Target, a YugN-like family protein from Thermoactinomycetaceae: MIFYDSKTKGIKKEFGEMEKLMKKLGFVRWSWDYERVTYDYKLSANGVSYYLRLSGDVVNDKRLEHPKALLELGTPVFSRHFFPHGLDDTAEVPEELKEEVQQLLNDLEKALLEEKK

Starting binder, a nanobody (VHH): QVQLVEYGGGSVQAGGYLRLSCVASGSIISRYDFGWYRQAPGKERELVASIERDGSTNYADSVKGRFTISRDNAKNTVYLQMNSLKPEDTAVYYCAADDGYPGSSSYWGQGTQVTVSS

Structure prediction before any mutation:
């Protein structure tokens, strides 16, 4: 499920700041290379694993993991893990997780839209 | 891309134990989720155990308490410790992986035979 209404898309954050912010929110850096990073928040219901995923692409002249690499963020995606087929982005949020996912989206948007300094 | 090779299959008597290894190559496995499937003759292939990148495990009811899946990311290896083996555990065992991307391909080993005699 893609959260097209989320305000995360296009937000720019330096990698160093993003790492601190995402860790505080309970996200884990899942995968990265010189140009892109992906963060996951793992959720579980009825023995099934799900992820709320947010990615960012470097848009300045730095490379990851440079703390001043500037990330442009995408849209949050909720996915069901369907082993061994990877993630299923078409999965709906199960009823048991709806409140937690909405809280995560709200916390994520609030933290990312907040200017510090 | 990851390539998977299974080791440690063989024949044992009921009540015995075996340890299967799945050695991965071609990529760093820390980002991958892994599992073991088995297929007995004339039966559908079934998931036996899985282990996610964070170390979380899941088991088929038929093997809970007897089998343990684990991973050693530094050795690019996933293990299946099989204790208290039963004749019903006789099958070809396959290592499988996914890379955690939407629409990703599954990766499979060639399989290793496990035979449990009474």
């Amino acid at each position: 499920m893609i959260f097209y209404d989320s305000k995360t898309k296009g937000i720019k954050k330096e990698f160093g700041e993003m790492e601190k912010l995402m860790k505080k929110l309970g996200f884990v850096r899942w995968s990265w290379d010189y140009e892109r990073v992906t963060y996951d928040y793992k959720l579980s219901a009825n023995g099934v694993s799900y992820y709320l995923r947010l990615s960012g692409d470097v848009v300045n002249d730095k490379r990851l993991e440079h703390p001043k690499a500037l990330l442009e963020l995408g849209t949050p995606v909720f996915s069901r893990h369907f082993f061994p087929h990877g993630l299923d982005d078409t999965a709906e949020v199960p009823e048991e997780l709806k409140e937690e996912v909405q809280q995560l989206l709200n916390d994520l948007e609030k933290a990312l839209l907040e200017e510090k300094k | 891309q990851v390539q998977l090779v299974e080791y440690g299959g063989g024949s044992v008597q009921a009540g015995g134990y075996l340890r299967l290894s799945c050695v991965a190559s071609g990529s760093i496995i820390s980002r991958y989720d892994f599992g073991w499937y088995r297929q007995a003759p004339g039966k559908e292939r079934e998931l036996v155990a899985s282990i996610e990148r964070d170390g979380s495990t899941n088991y088929a009811d038929s093997v809970k308490g007897r089998f343990t899946i684990s991973r050693d990311n530094a050795k690019n290896t996933v293990y299946l410790q099989m204790n208290s083996l039963k004749p019903e555990d006789t099958a070809v065992y396959y290592c499988a992986a996914d890379d955690g991307y939407p629409g990703s391909s599954s990766y499979w080993g060639q399989g290793t035979q496990v035979t449990v005699s009474s």

The site spans target strands bearing D40, K42, S49, Y51, R53 and H81, and loops at W30–D33 and F83–L87. The binder's CDR2 faces the polar strand residues, while its framework Y37 and L47 join CDR1 and CDR3 around target F83. Both chains are numbered sequentially, with no antibody scheme. All structures and outcomes come from structure prediction, not from experiment.

Trial 1 makes G35A in CDR1, D54N in CDR2 and A97G in CDR3. Binder G35 and A97 only graze target F83, while D54 forms a salt bridge with target K42. The edits are predicted to impair binding greatly. No reliable pose emerges, and the lost charge is only one possible cause.

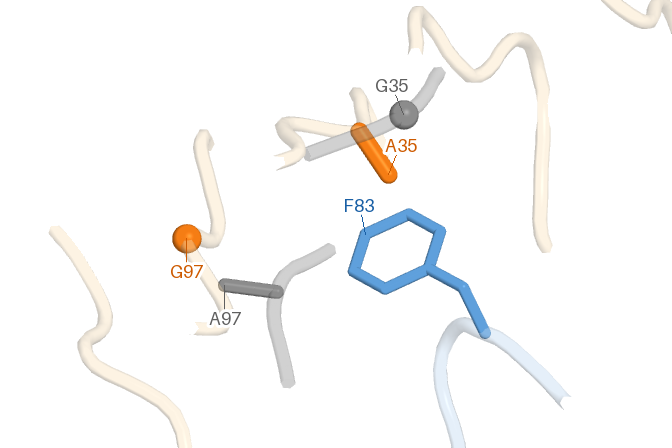
G35A and A97G near target F83, with old side chains gray, new ones orange and target residues blue. Only one of the repeated predictions is pictured each time, with dashes for its possible hydrogen bonds; the text goes by what most predictions agree on, which may be fewer bonds.

Trial 2 makes D98E in CDR3, where the aspartate hydrogen-bonds to target H81 and the G86 backbone and rests against F83 and P84. Predicted binding is severely impaired. The variant cannot be placed confidently, suggesting that this version of CDR3 does not accommodate an extra methylene.

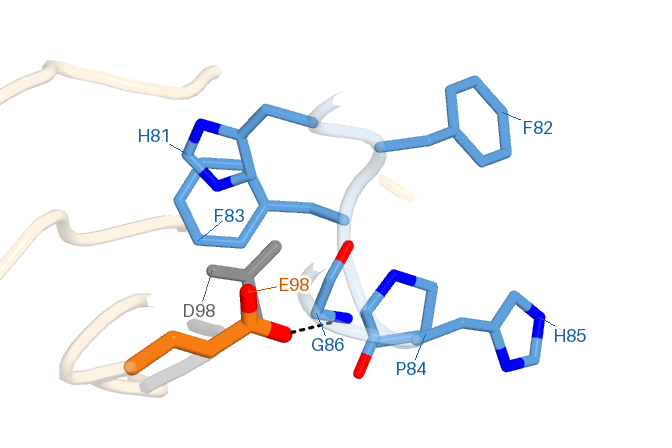
D98E beside target residues H81 through G86.

Trial 3 combines A97F, G100V and S104I in CDR3. The G100 backbone hydrogen-bonds to target R53, while A97 and S104 skim the target's F83–G86 stretch. The model predicts a large impairment of binding. With no dependable pose, crowding by the larger side chains remains a guess.

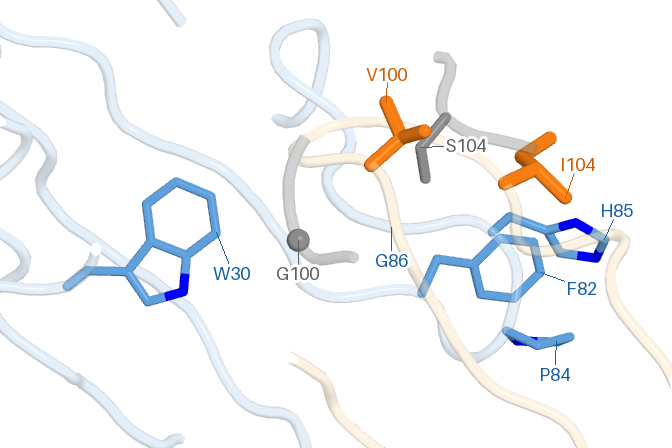
G100V and S104I, overlaid on the earlier pose, with target W30, P84, H85 and G86.

Trial 4 makes D98E, G100L and P102L in CDR3. Binder D98 bonds to target H81 and G86, G100 bonds to target R53, and P102 lies against target D89. The combination is predicted to improve binding and replaces the start as the running best. E98 keeps the H81 bond and reaches the backbones of target H85 and G86. L100 retains its backbone bond and covers target H81, G86 and L87, while L102 meets target R36. Since D98E alone is harmful, one or both leucines probably supply packing that offsets or accommodates it.

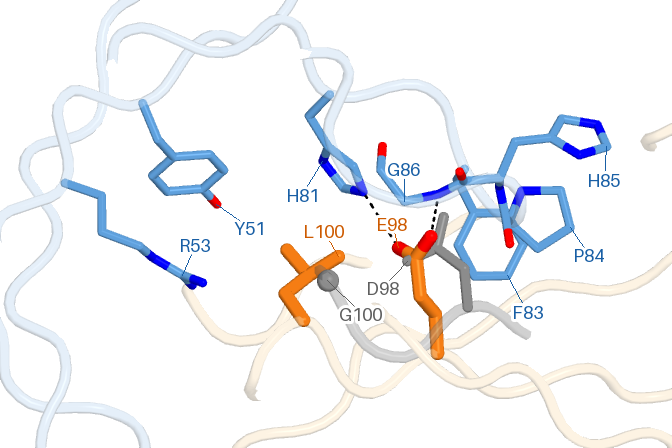
D98E and G100L with target R53, H81 and F83 through G86.

Trial 5 makes D54S in CDR2 with Y101W and S106D in CDR3. D54 pairs with target K42, Y101 lies along target S31–D33 and T38 and hydrogen-bonds to target D33 and R36, and S106 grazes target P84. Binding is predicted to be strongly impaired. No trustworthy pose is available to separate the effects.

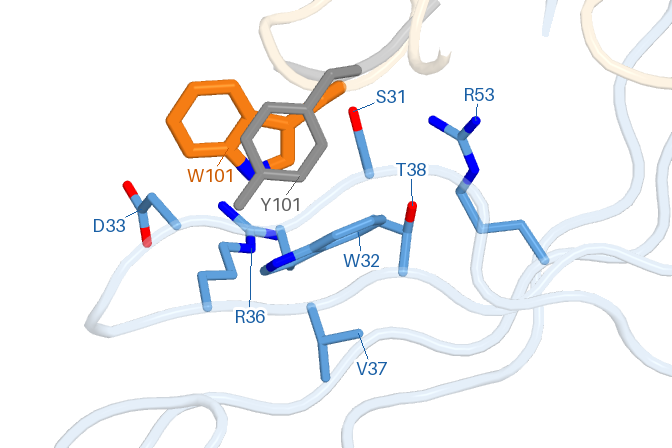
Y101W with target S31, W32, D33, R36 and T38.

Trial 6 makes S30N in CDR1, R53W in CDR2 and S106D. S30 and S106 brush target W30 and P84, respectively. Binder R53 contacts target W30 and Y51 and pairs with D40, despite the nearby positive charge of target R53. These edits are predicted to impair binding sharply. The pose is uncertain, but losing the D40 salt bridge or placing a charge by nonpolar P84 could contribute.

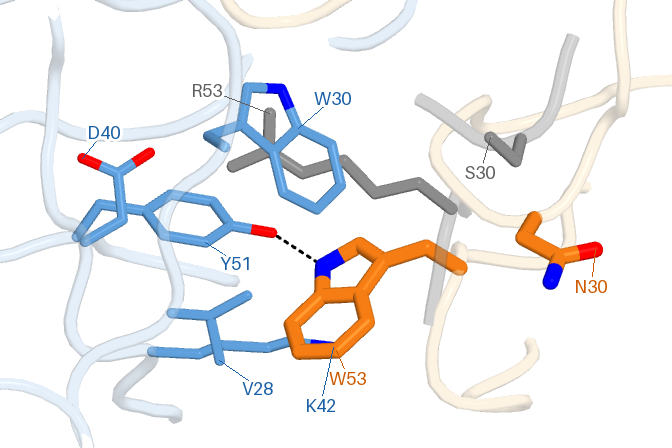
R53W and S30N with target W30, D40, K42 and Y51.

Trial 7 joins R53P and S56G in CDR2 with Y101W. Binder R53 pairs with target D40, S56 hydrogen-bonds to target K42, and Y101 bonds to target D33 and R36. The prediction is greatly impaired binding. P53 retains only target W30, G56 has no stable contact, and W101 touches target S31 and W32 without hydrogen bonds. The combined loss of polar contacts is a likely cause.

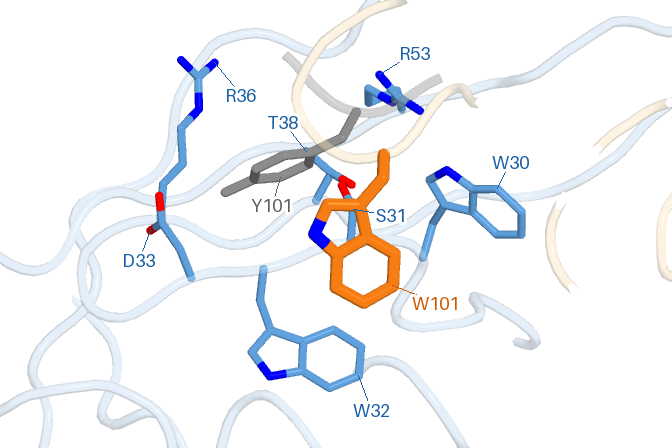
Y101W with target W30 through D33, R36 and T38.

Trial 8 makes S104H in CDR3, where serine scarcely reaches target G86 and L87. Predicted binding is essentially unchanged, and the edit is not kept. H104 hydrogen-bonds to the backbones of target P84 and G86 and leans on H85 and G86. The contacts do not explain why no gain follows.

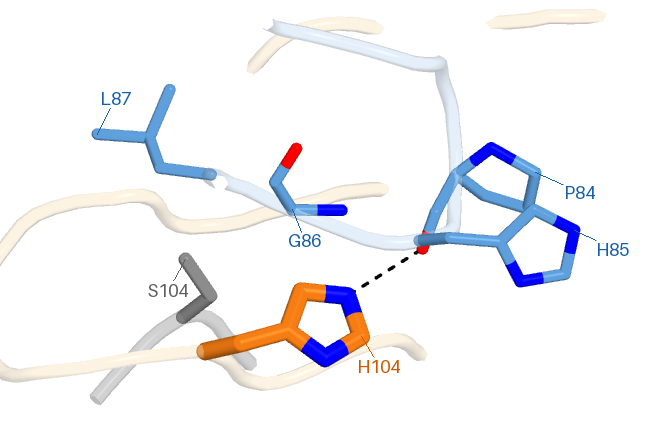
S104H beside target P84 through L87.

Trial 9 makes S106V in CDR3, replacing a serine in marginal contact with target P84. This edit is predicted to improve binding and joins the running best. V106 sits against P84, and the nonpolar match with the proline ring probably accounts for the gain. Hydrogen bonds also shift elsewhere, with binder E52 replacing binder D33 as a partner of target H81.

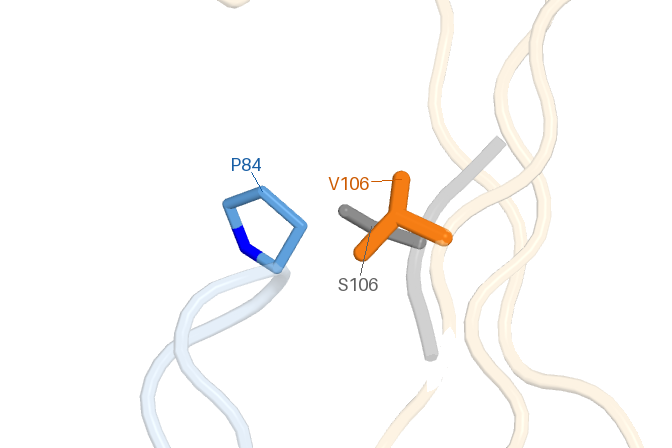
S106V beside target P84.

Trial 10 makes D33A in CDR1 with Y101G and S104H. Binder D33 rests on target F83, Y101 bonds to target D33 and R36, and S104 grazes target G86. Binding is predicted to improve, and all three edits are carried forward. A33 still touches F83, the G101 backbone bonds to target R53, and H104 repeats its trial 8 contacts. Binder E52 shifts its polar contacts from target K42 and S49 to Y51. The tyrosine is evidently dispensable here. Removing a charge beside F83 may help, but no edit is isolated in this background.

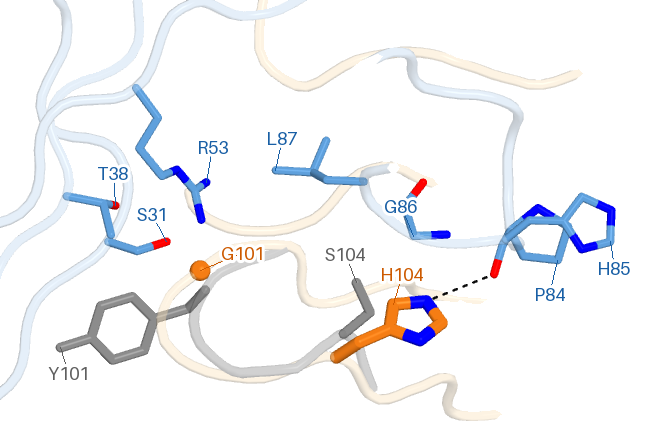
Y101G and S104H with target S31, T38, R53 and P84 through L87.

Trial 11 makes F34Y in CDR1 with D54E and S56V in CDR2. F34 skims target F83, D54 contacts target W30 and pairs with K42, and S56 hydrogen-bonds to that lysine. The set is predicted to impair binding. Y34 remains peripheral, and E54 keeps the salt bridge and adds a bond to target Y51. However, V56 cannot bond to K42 and binder E52 loses its own Y51 bond, losses that may outweigh the addition.

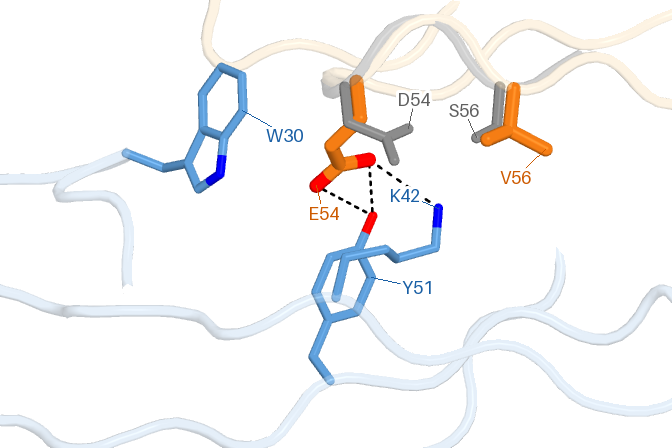
D54E and S56V with target W30, K42 and Y51.

Trial 12 makes E52R in CDR2 with L100F and G101L in CDR3. E52 hydrogen-bonds to target Y51 and H81, L100 covers target H81, G86 and L87, and the backbones of L100 and G101 bond to target R53. A severe impairment of binding is predicted. The pose is unresolved, though a positive charge near target K42 and added CDR3 bulk are both plausible causes.

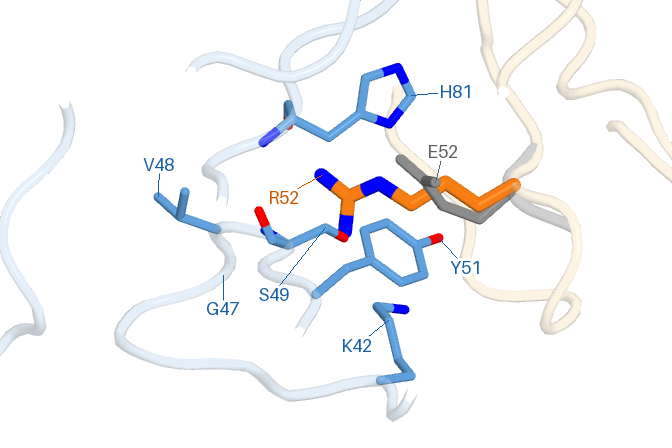
E52R, overlaid on the earlier pose, with target K42, S49, Y51 and H81.

Trial 13 restores three starting residues through L100G, G101Y and L102P. L100 and G101 hold target R53 through their backbones, and L102 lies against target W32, D33 and R36. The reversion is predicted to impair binding greatly. No reliable complex results, echoing trial 2 and suggesting that E98 is poorly suited to the original residues at 100–102.

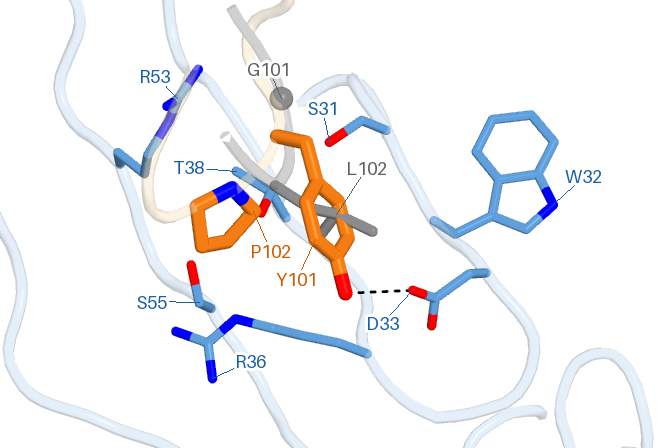
G101Y and L102P with target S31, W32, D33, R36 and R53.

Trial 14 makes F34I, S56E and H104W, one in each CDR. F34 grazes target F83, S56 bonds to target K42, and H104 bonds to the backbones of target P84 and G86. Predicted binding stays about level, so the running best stands. I34 remains marginal, and E56 forms a salt bridge with K42 and bonds to target S44 and S49. W104 loses the G86 bond and binder V106 loses its packing against P84, so gains and losses may cancel.

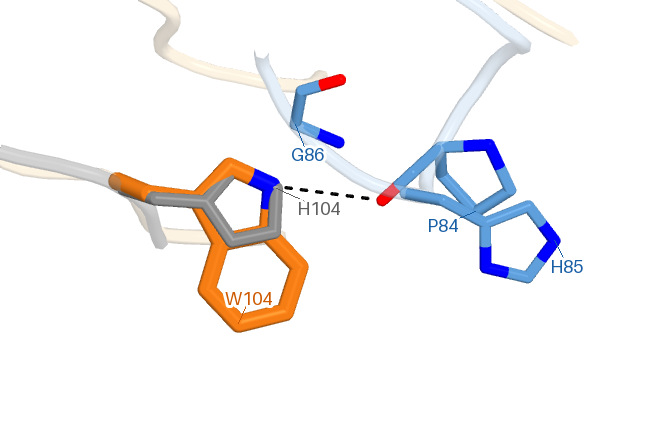
H104W with target P84, H85 and G86.

Trial 15 makes E98W, L102D and H104M in CDR3. E98 bonds to target H81, both it and H104 bond to the target backbone within P84–G86, and L102 contacts target W32, D33 and R36. Together the edits are predicted to impair binding heavily. No pose is credible, perhaps because side-chain hydrogen bonds are removed and an acid is introduced near target D33.

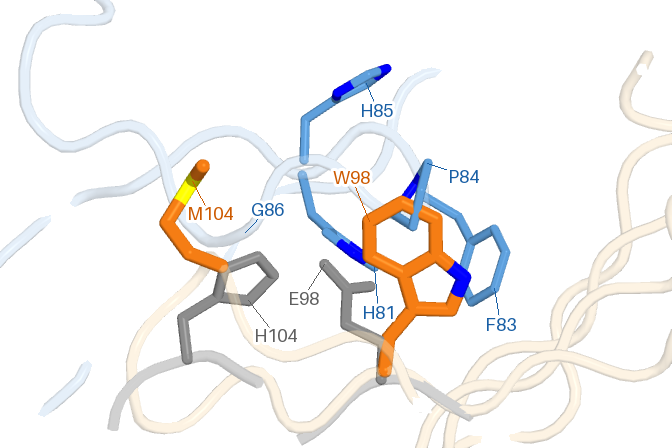
E98W and H104M, overlaid on the earlier pose, with target H81 and F83 through G86.

Trial 16 makes E52K alone, at the CDR2 glutamate that touches target S49 and bonds to Y51 and H81. Predicted binding is drastically impaired. Although the new contacts are unknown, lysine cannot accept hydrogen bonds as glutamate does, and nearby target K42 probably repels it.

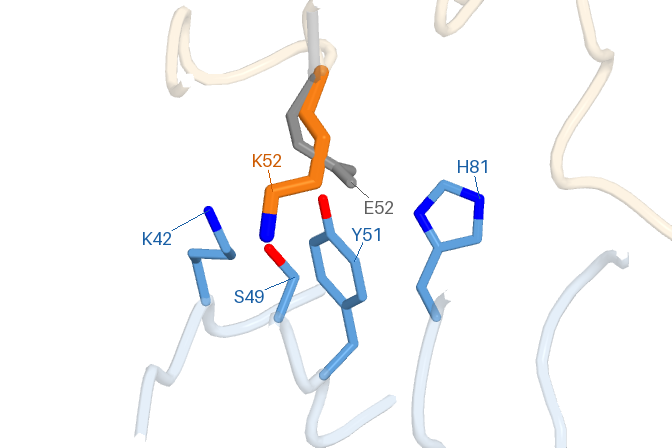
E52K, overlaid on the earlier pose, with target K42, S49, Y51 and H81.

Trial 17 makes E52Q, R53V and H104Y. E52 bonds to target Y51 and H81, binder R53 contacts target W30 and pairs with D40, and H104 bonds to target P84 and G86. The variant is predicted to impair binding greatly. Its placement is uncertain, but losing two CDR2 charges is a plausible cause.

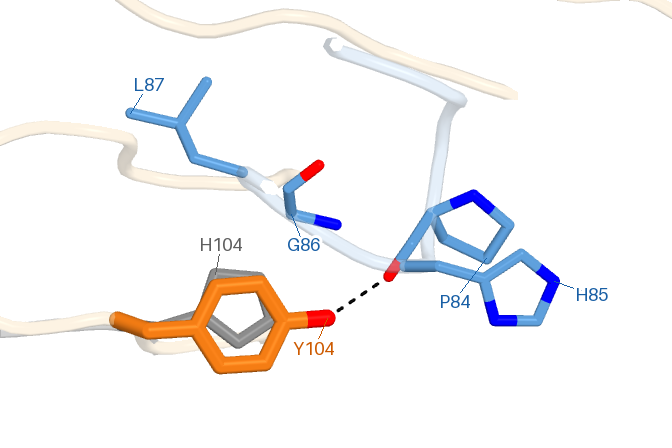
H104Y beside target P84 through L87.

The overall best is the trial 10 design, carrying D33A, D98E, G100L, Y101G, P102L, S104H and S106V. Its interface is modelled confidently, and it is predicted to bind far better than the start.

Final sequence: QVQLVEYGGGSVQAGGYLRLSCVASGSIISRYAFGWYRQAPGKERELVASIERDGSTNYADSVKGRFTISRDNAKNTVYLQMNSLKPEDTAVYYCAAEDLGLGHSVYWGQGTQVTVSS

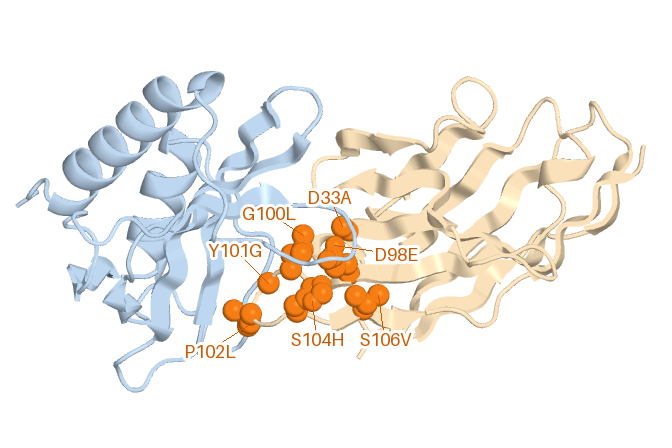
The final complex, with the target pale blue, the binder pale orange and side chains that differ from the start as orange spheres.

The predictions favor a binder that surrounds target F83 and P84 with largely nonpolar side chains: A33, Y37, L47, A96 and V106, of which only V106 is tested alone. In CDR3, they favor E98 bonding to target H81 and the H85–G86 backbone, accompanied by leucines at 100 and 102. Glycine suffices at 101, and histidine fits at 104 without a demonstrated benefit of its own. In CDR2, they favor polar complementarity: E52 at target Y51 and H81, binder R53 at target D40 and W30, and D54 plus a hydrogen-bonding residue at 56 for target K42. They disfavor a positive charge at binder position 52 and E98 alongside the original residues at 100–102. On the weaker evidence of combined edits, they also disfavor removing the CDR2 salt bridges, tryptophan at 101 and aspartate at 106.